The target was the bacterial phosphoribosylformylglycinamidine synthase subunit PurS.

Target sequence: MTTQADGAKRWLAQVYVSLKPAVNDPQGLAVRDGLHMLGYDEVDGVRVGKYLTLTLSAPDQATAEARVAAMCEQLLANPVMERYEFQVSEADGEAQPRGEG

Starting minibinder sequence: SDYIRIVVYKADKAREELEKALEKVKDYLTEEEIKKIKEAVDEALENVDDISPDLKGKTYTLSSGRTLALFSDYYPGGKVLRIVLIVRN

Predicted starting complex, target first:
């Protein structure tokens, strides 16, 4: 793996990890109950998730996306209970299409 | 490789799962390192009520000088505990 090269760029990955739809979310239920206490009775449900931002080096976007997907599969998301989505963009650039798992 | 990764998913059988996983990688670990890994998992299991859906990490220094990282999350509604163990050189 190259540690310094013209082709290595910095990337921002915005990773969104959420519970699978059928999984109970006790934190979400507590938040919903809090919103009801504040008068927001129109809220039927709340789902709490995780938002991670990563910076990484990779020679191109496809490589960065593959590495981020592997990170999600190996650590960032619990595959039994969670799903993930992410966007990868150059560190100074605009967001790119999302990857999914 | 620069790391060993072990994942345990079942809280009530976590020690059995850990033993099976350690058997597969025992040649890459010393007996003292295996003992420390087991102790770290025991500590996490003793504090399972403090584990949350948030991915929490803790590190330990092994006798060899290597780092053991333990990450955990727990989903009581689904009764799922995940422990991810990573050992680096």
């Amino acid at each position: 793996m190259t540690t310094q090269a013209d082709g290595a760029k910095r990337w921002l990955a915005q990773v969104y990890v959420s519970l699978k739809p059928a999984v109970n979310d006790p934190q979400g239920l507590a938040v919903r109950d809090g919103l009801h206490m504040l008068g927001y009775d129109e809220v039927d449900g709340v789902r709490v998730g995780k938002y991670l931002t990563l910076t990484l080096s990779a020679p191109d976007q496809a490589t960065a996306e593959a590495r981020v997907a592997a990170m999600c599969e190996q650590l960032l998301a619990n595959p039994v209970m969670e799903r993930y989505e992410f966007q990868v963009s150059e560190a100074d650039g605009e967001a790119q299409p999302r990857g999914e798992g | 490789s620069d790391y060993i990764r072990i994942v345990v998913y079942k809280a009530d059988k976590a020690r059995e799962e850990l033993e099976k996983a350690l058997e597969k990688v025992k040649d890459y670990l010393t007996e003292e390192e295996i003992k420390k890994i087991k102790e770290a998992v025991d500590e996490a299991l003793e504090n399972v009520d403090d584990i949350s859906p948030d991915l929490k990490g803790k590190t330990y220094t092994l006798s060899s000088g290597r780092t053991l990282a333990l990450f955990s999350d727990y989903y009581p509604g689904g009764k799922v505990l995940r422990i991810v163990l990573i050992v680096r050189n």

All structures and outcomes below were predicted by computation, and none was verified by measurement.

## Design 1: V84Y

Following V84Y, predicted binding to the target was reduced. The replacement put a large aromatic side chain on the binder's fourth strand. Neither version could be placed reliably on the target, so contacts offered no explanation. The starting sequence remained the working design.

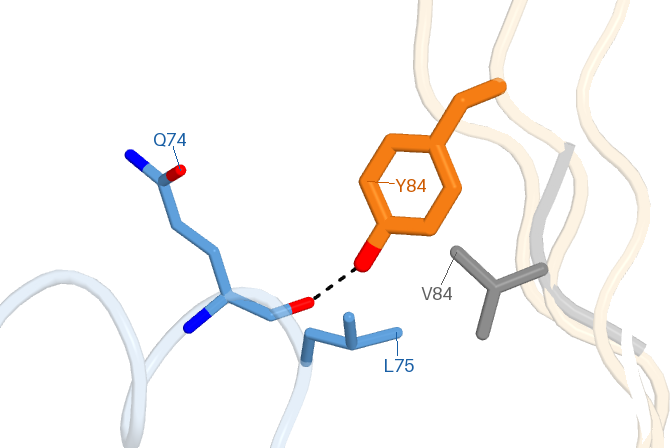
V84Y near target Q74 and L75, with the old binder laid onto the new pose, the old side chain gray, the new one orange and target residues blue. The close-ups each come from a single predicted structure, whose polar contacts are dashed; the text counts only contacts that most of the models share.

## Design 2: G77Q

Carrying G77Q, the binder formed a stronger predicted interaction than the working design. It now adopted a defined pose, in which the loop glutamine hydrogen-bonded to the backbone of target N24 and rested against target P26. Glycine has no side chain to offer, so the amide may have helped anchor the loop. This became the working design.

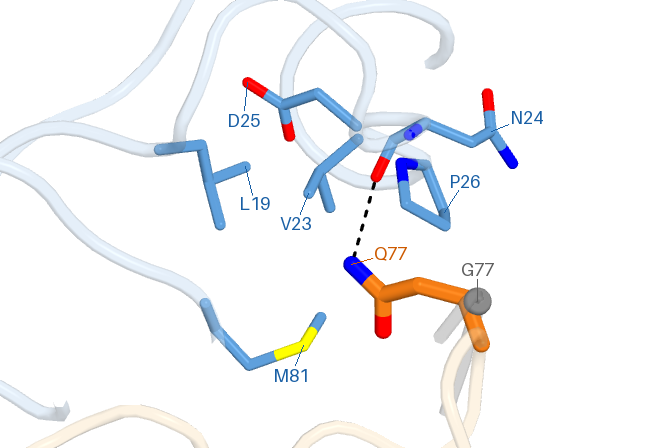
G77Q with target V23, N24, D25 and P26.

## Design 3: R82E

The R82E variant's predicted engagement with the target faded sharply. On the fourth strand, binder R82 had hydrogen-bonded to the backbone of target L75 and A77 and packed against target N78. Glutamate cannot donate hydrogen bonds to backbone carbonyls, which may explain why no reliable pose remained. R82 was retained.

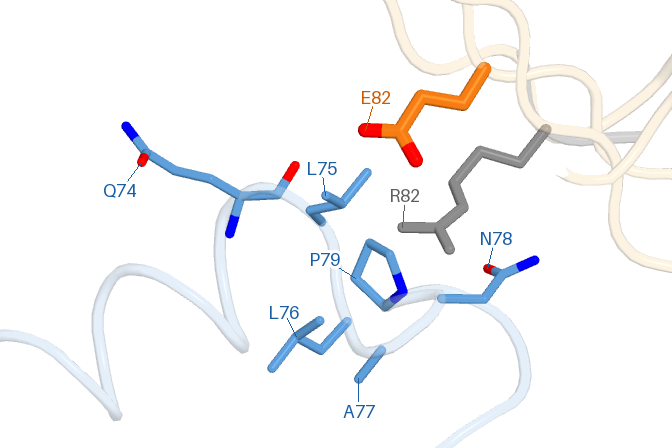
R82E laid onto the earlier design's pose, near target L75, A77 and N78.

## Design 4: Y3F

When introduced into the binder's first strand, Y3F had essentially no effect on modelled binding. Both rings only grazed target Q74, suggesting that the hydroxyl contributed little in this design. The replacement was not kept.

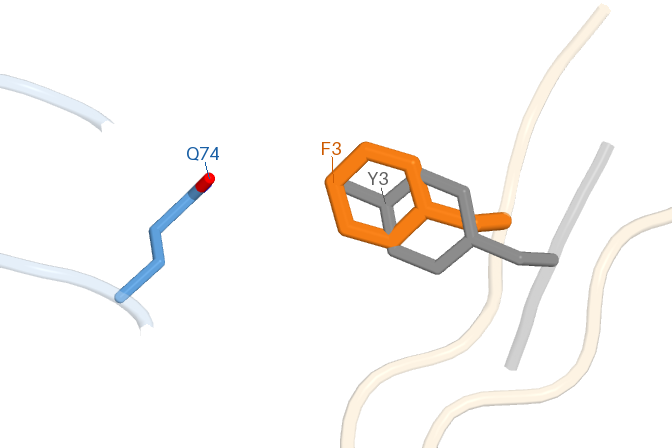
Y3F beside target Q74.

## Design 5: R82S

Following R82S, computed binding was greatly reduced, and the binder's placement became uncertain. Serine can donate a hydrogen bond, but was probably too short to reach the backbone of target L75 and A77 as arginine had. The working design was unchanged.

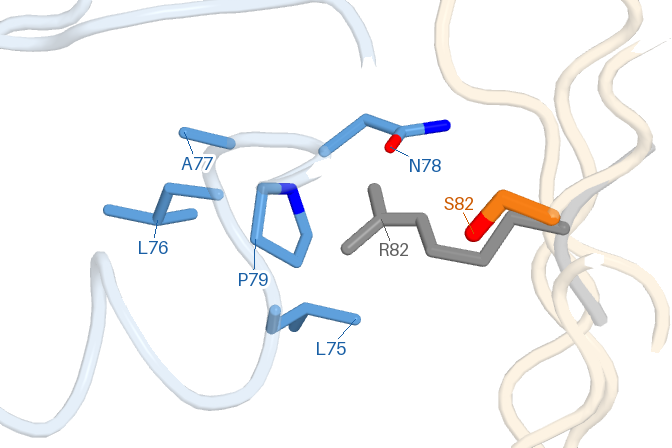
R82S with target L75, A77 and N78.

## Design 6: R82L

With R82L, the predicted interaction was far weaker than that of the working design, and no dependable pose emerged. Leucine offered nonpolar bulk but nothing to replace arginine's hydrogen bonds to the target backbone, a plausible reason for the loss. It was set aside.

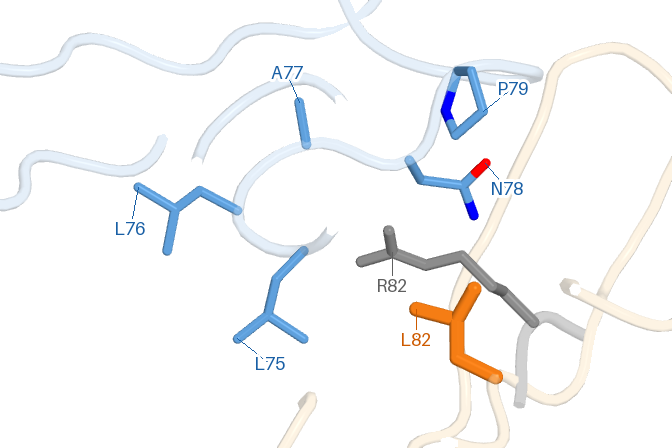
R82L laid onto the earlier design's pose, beside target L75, A77 and N78.

## Design 7: G78Y

The G78Y variant's engagement with the target was predicted to intensify. The loop glycine had only brushed target M81, whereas tyrosine packed against target V23 and M81 and hydrogen-bonded to the backbone of target N24. Binder D73 also gained contact with target N78. A ring with a polar tip seemed well suited to a nonpolar patch bordered by accessible backbone. G78Y joined G77Q in the working design.

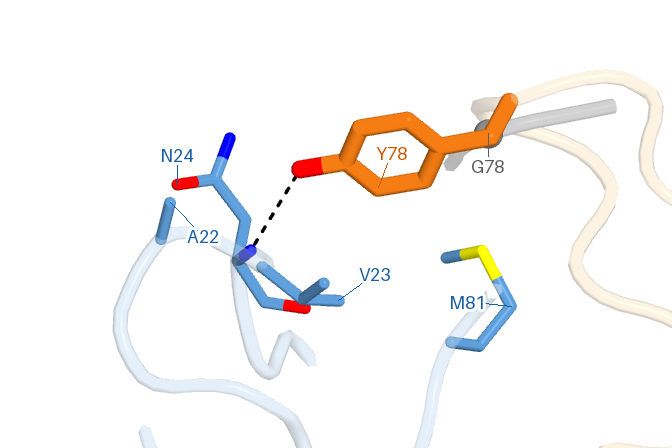
G78Y among target A22, V23, N24 and M81.

## Design 8: Q77E

Introduced into the same loop, Q77E improved predicted binding. With Y78 beside it, binder Q77 had been left only glancing contact with target N24 and P26. Glutamate lay against N24 and hydrogen-bonded to it, perhaps because a carboxylate is a good acceptor for the asparagine amide. E77 was carried forward.

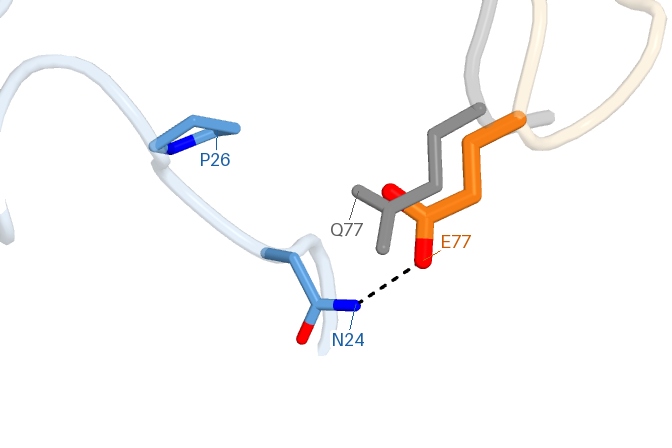
Q77E near target N24 and P26.

## Design 9: D2G

Following D2G, modelled binding was essentially unaltered. Neither residue made lasting contact with the target from this loop position near the binder's N-terminus, consistent with the neutral result. The working design kept D2.

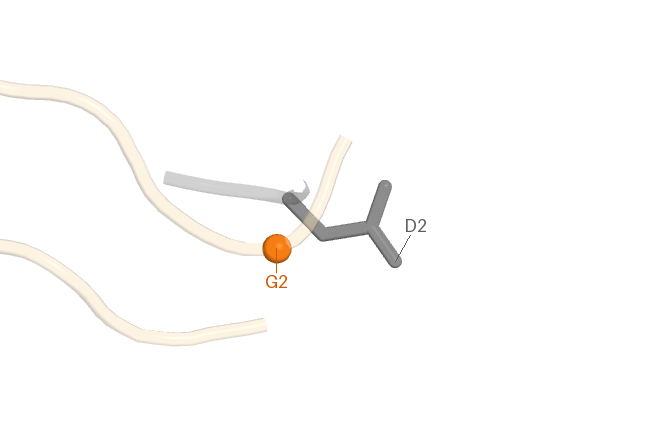
D2G, with no target residue close enough to be drawn.

## Design 10: F71V

Carrying F71V, the binder formed a weaker computed interaction than the working design. Valine on the third strand still touched target L75, as phenylalanine had, but binder L55 lost its contact with that leucine. A new salt bridge between binder D73 and target K50 apparently did not make up for thinner hydrophobic packing. F71 stayed.

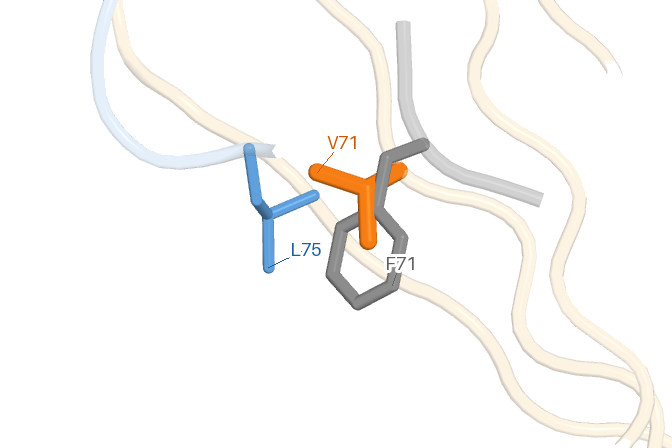
F71V beside target L75.

## Design 11: R82W

The R82W variant's predicted engagement fell steeply. Tryptophan lay against target L75, A77, N78 and P79, but made neither of arginine's backbone hydrogen bonds. Broad surface contact appeared to be a poor substitute for those polar interactions, and the replacement was dropped.

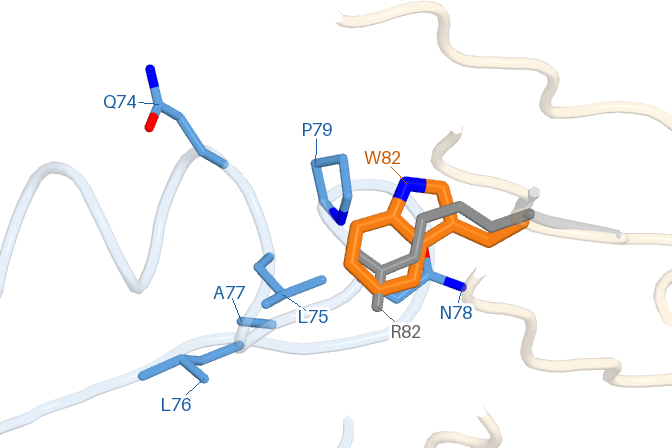
R82W with target L75, A77, N78 and P79.

## Design 12: R5Q

Placed in the first strand, R5Q left expected binding about the same. Arginine had packed against target Q74 and hydrogen-bonded to its backbone, while glutamine leaned on target P79 instead. Binder Y3 gained packing with target Q74, and binder V7 with target V80, but binder Y9 lost its contact with target P79. The gains and losses may have cancelled. R5 was retained.

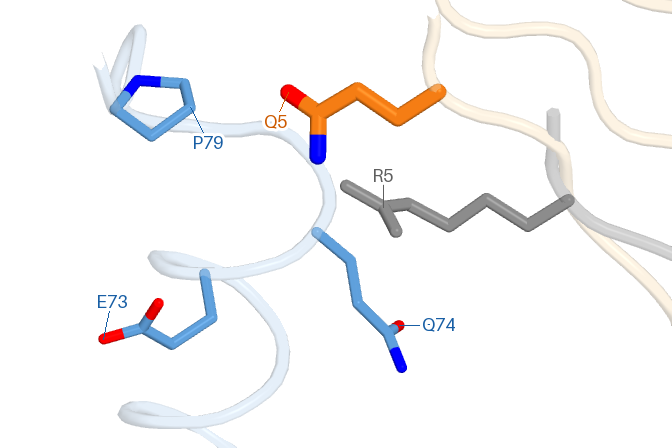
R5Q near target E73, Q74 and P79, with the old binder laid onto the new pose.

## Design 13: F71L

After F71L, predicted binding was reduced. Leucine preserved the contact with target L75, so the contacts alone did not explain the decline. Together with F71V, the result suggested that a broad aromatic ring covered L75 better than a smaller aliphatic group. The working design kept F71.

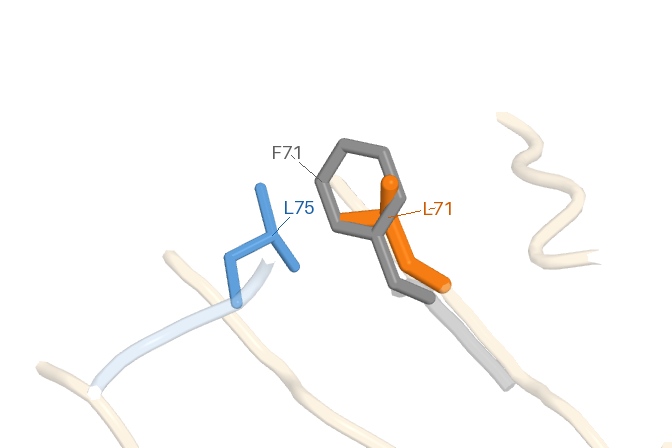
F71L next to target L75.

## Design 14: D73Y

Bearing D73Y, the binder had a far weaker modelled interaction than the working design and no trustworthy pose. On the third strand, aspartate had touched and hydrogen-bonded to target N78, despite sitting near the like charge of target E82. Any relief of that repulsion was probably outweighed by losing the bond or by crowding from the ring. D73 remained.

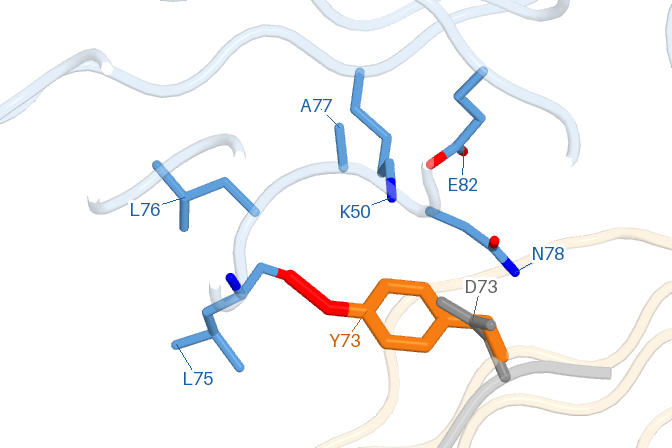
D73Y with target K50, N78 and E82.

## Design 15: R82T

The R82T variant's engagement was predicted to weaken greatly. Threonine hydrogen-bonded to target N78, but the bonds to the backbone of target L75 and A77 were gone, as was a backbone hydrogen bond from binder P53 to target K50. Like the other replacements here, it pointed to a need for arginine's combination of reach and hydrogen-bond donors. It was not kept.

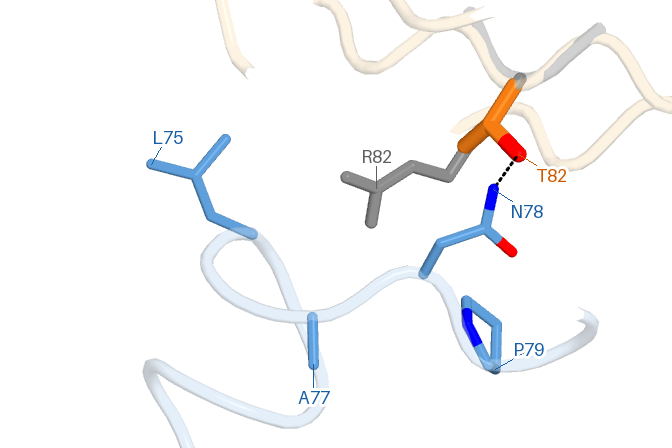
R82T among target L75, A77, N78 and P79.

## Design 16: E77V

When introduced into the binder, E77V impaired computed binding. Glutamate's packing and hydrogen bond with target N24 disappeared, and valine found no stable partner on the target. It was presumably too short and nonpolar to engage the asparagine. E77 stayed.

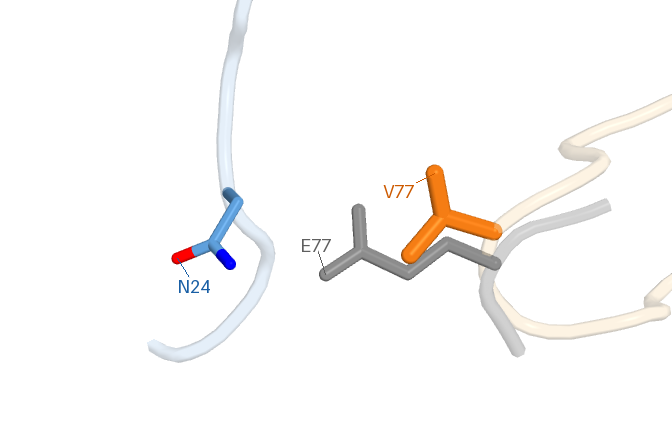
E77V beside target N24.

## Design 17: Y78F

Following Y78F, predicted binding was greatly reduced. Phenylalanine still packed against target V23 and M81, but the hydrogen bond to the backbone of target N24 was lost. Because the side chains differ only by a hydroxyl, that bond seemed central to tyrosine's contribution. Y78 was retained.

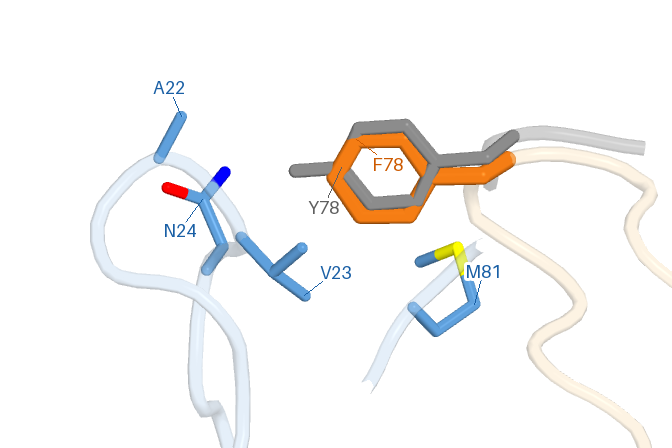
Y78F with target A22, V23, N24 and M81.

## Design 18: S52G

Carrying S52G, the binder formed a stronger predicted interaction than the working design. Neither loop residue touched the target consistently, so direct contacts did not account for the gain. Glycine's backbone freedom might have helped position nearby binder P53 and L55, though this was conjecture. The replacement was kept.

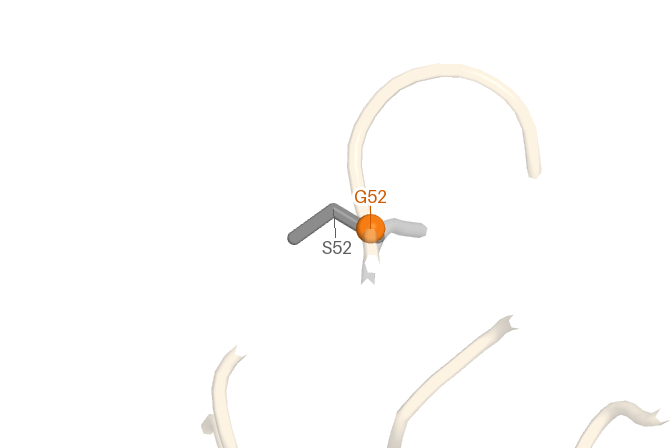
S52G, with no target residue near enough to be shown.

## The best design

The best design carried S52G, G77E (by way of Q77) and G78Y. Its predicted binding was far better than that of the starting sequence, and its interface was modelled with confidence.

Final sequence: SDYIRIVVYKADKAREELEKALEKVKDYLTEEEIKKIKEAVDEALENVDDIGPDLKGKTYTLSSGRTLALFSDYYPEYKVLRIVLIVRN

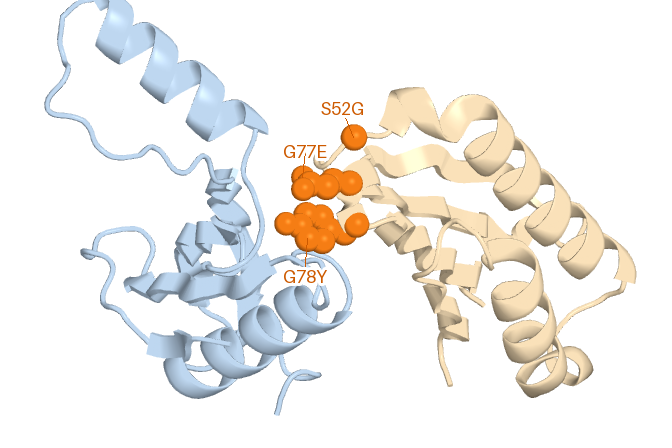
The whole final complex, with the target pale blue, the binder pale orange and side chains that differ from the start as orange spheres.

## What this target wants from a binder

The predictions favored hydrogen bonds to the target's loops, supported by hydrophobic packing. Binder position 82 needed arginine, which reached the backbone of target L75 and A77. Position 78 favored tyrosine, with its ring on target V23 and M81 and a bond to the N24 backbone. Glutamate suited position 77, facing target N24, and aspartate suited position 73, facing target N78. Phenylalanine was preferred at position 71, where it shared target L75 with binder L55 and V84, and glycine was favored over serine at position 52.

Binder Y75 also contacted target L19, M81 and E82, and binder V80 met target V80 and M81, but neither position was varied. Binder positions 2, 3 and 5 each tolerated the one replacement tried.

The predictions argued most strongly against acidic, short polar or hydrophobic residues at binder position 82, tyrosine at 73 and removal of the hydroxyl at 78. They also disfavored smaller aliphatic side chains at 71, valine at 77 and, in the starting sequence, tyrosine at 84.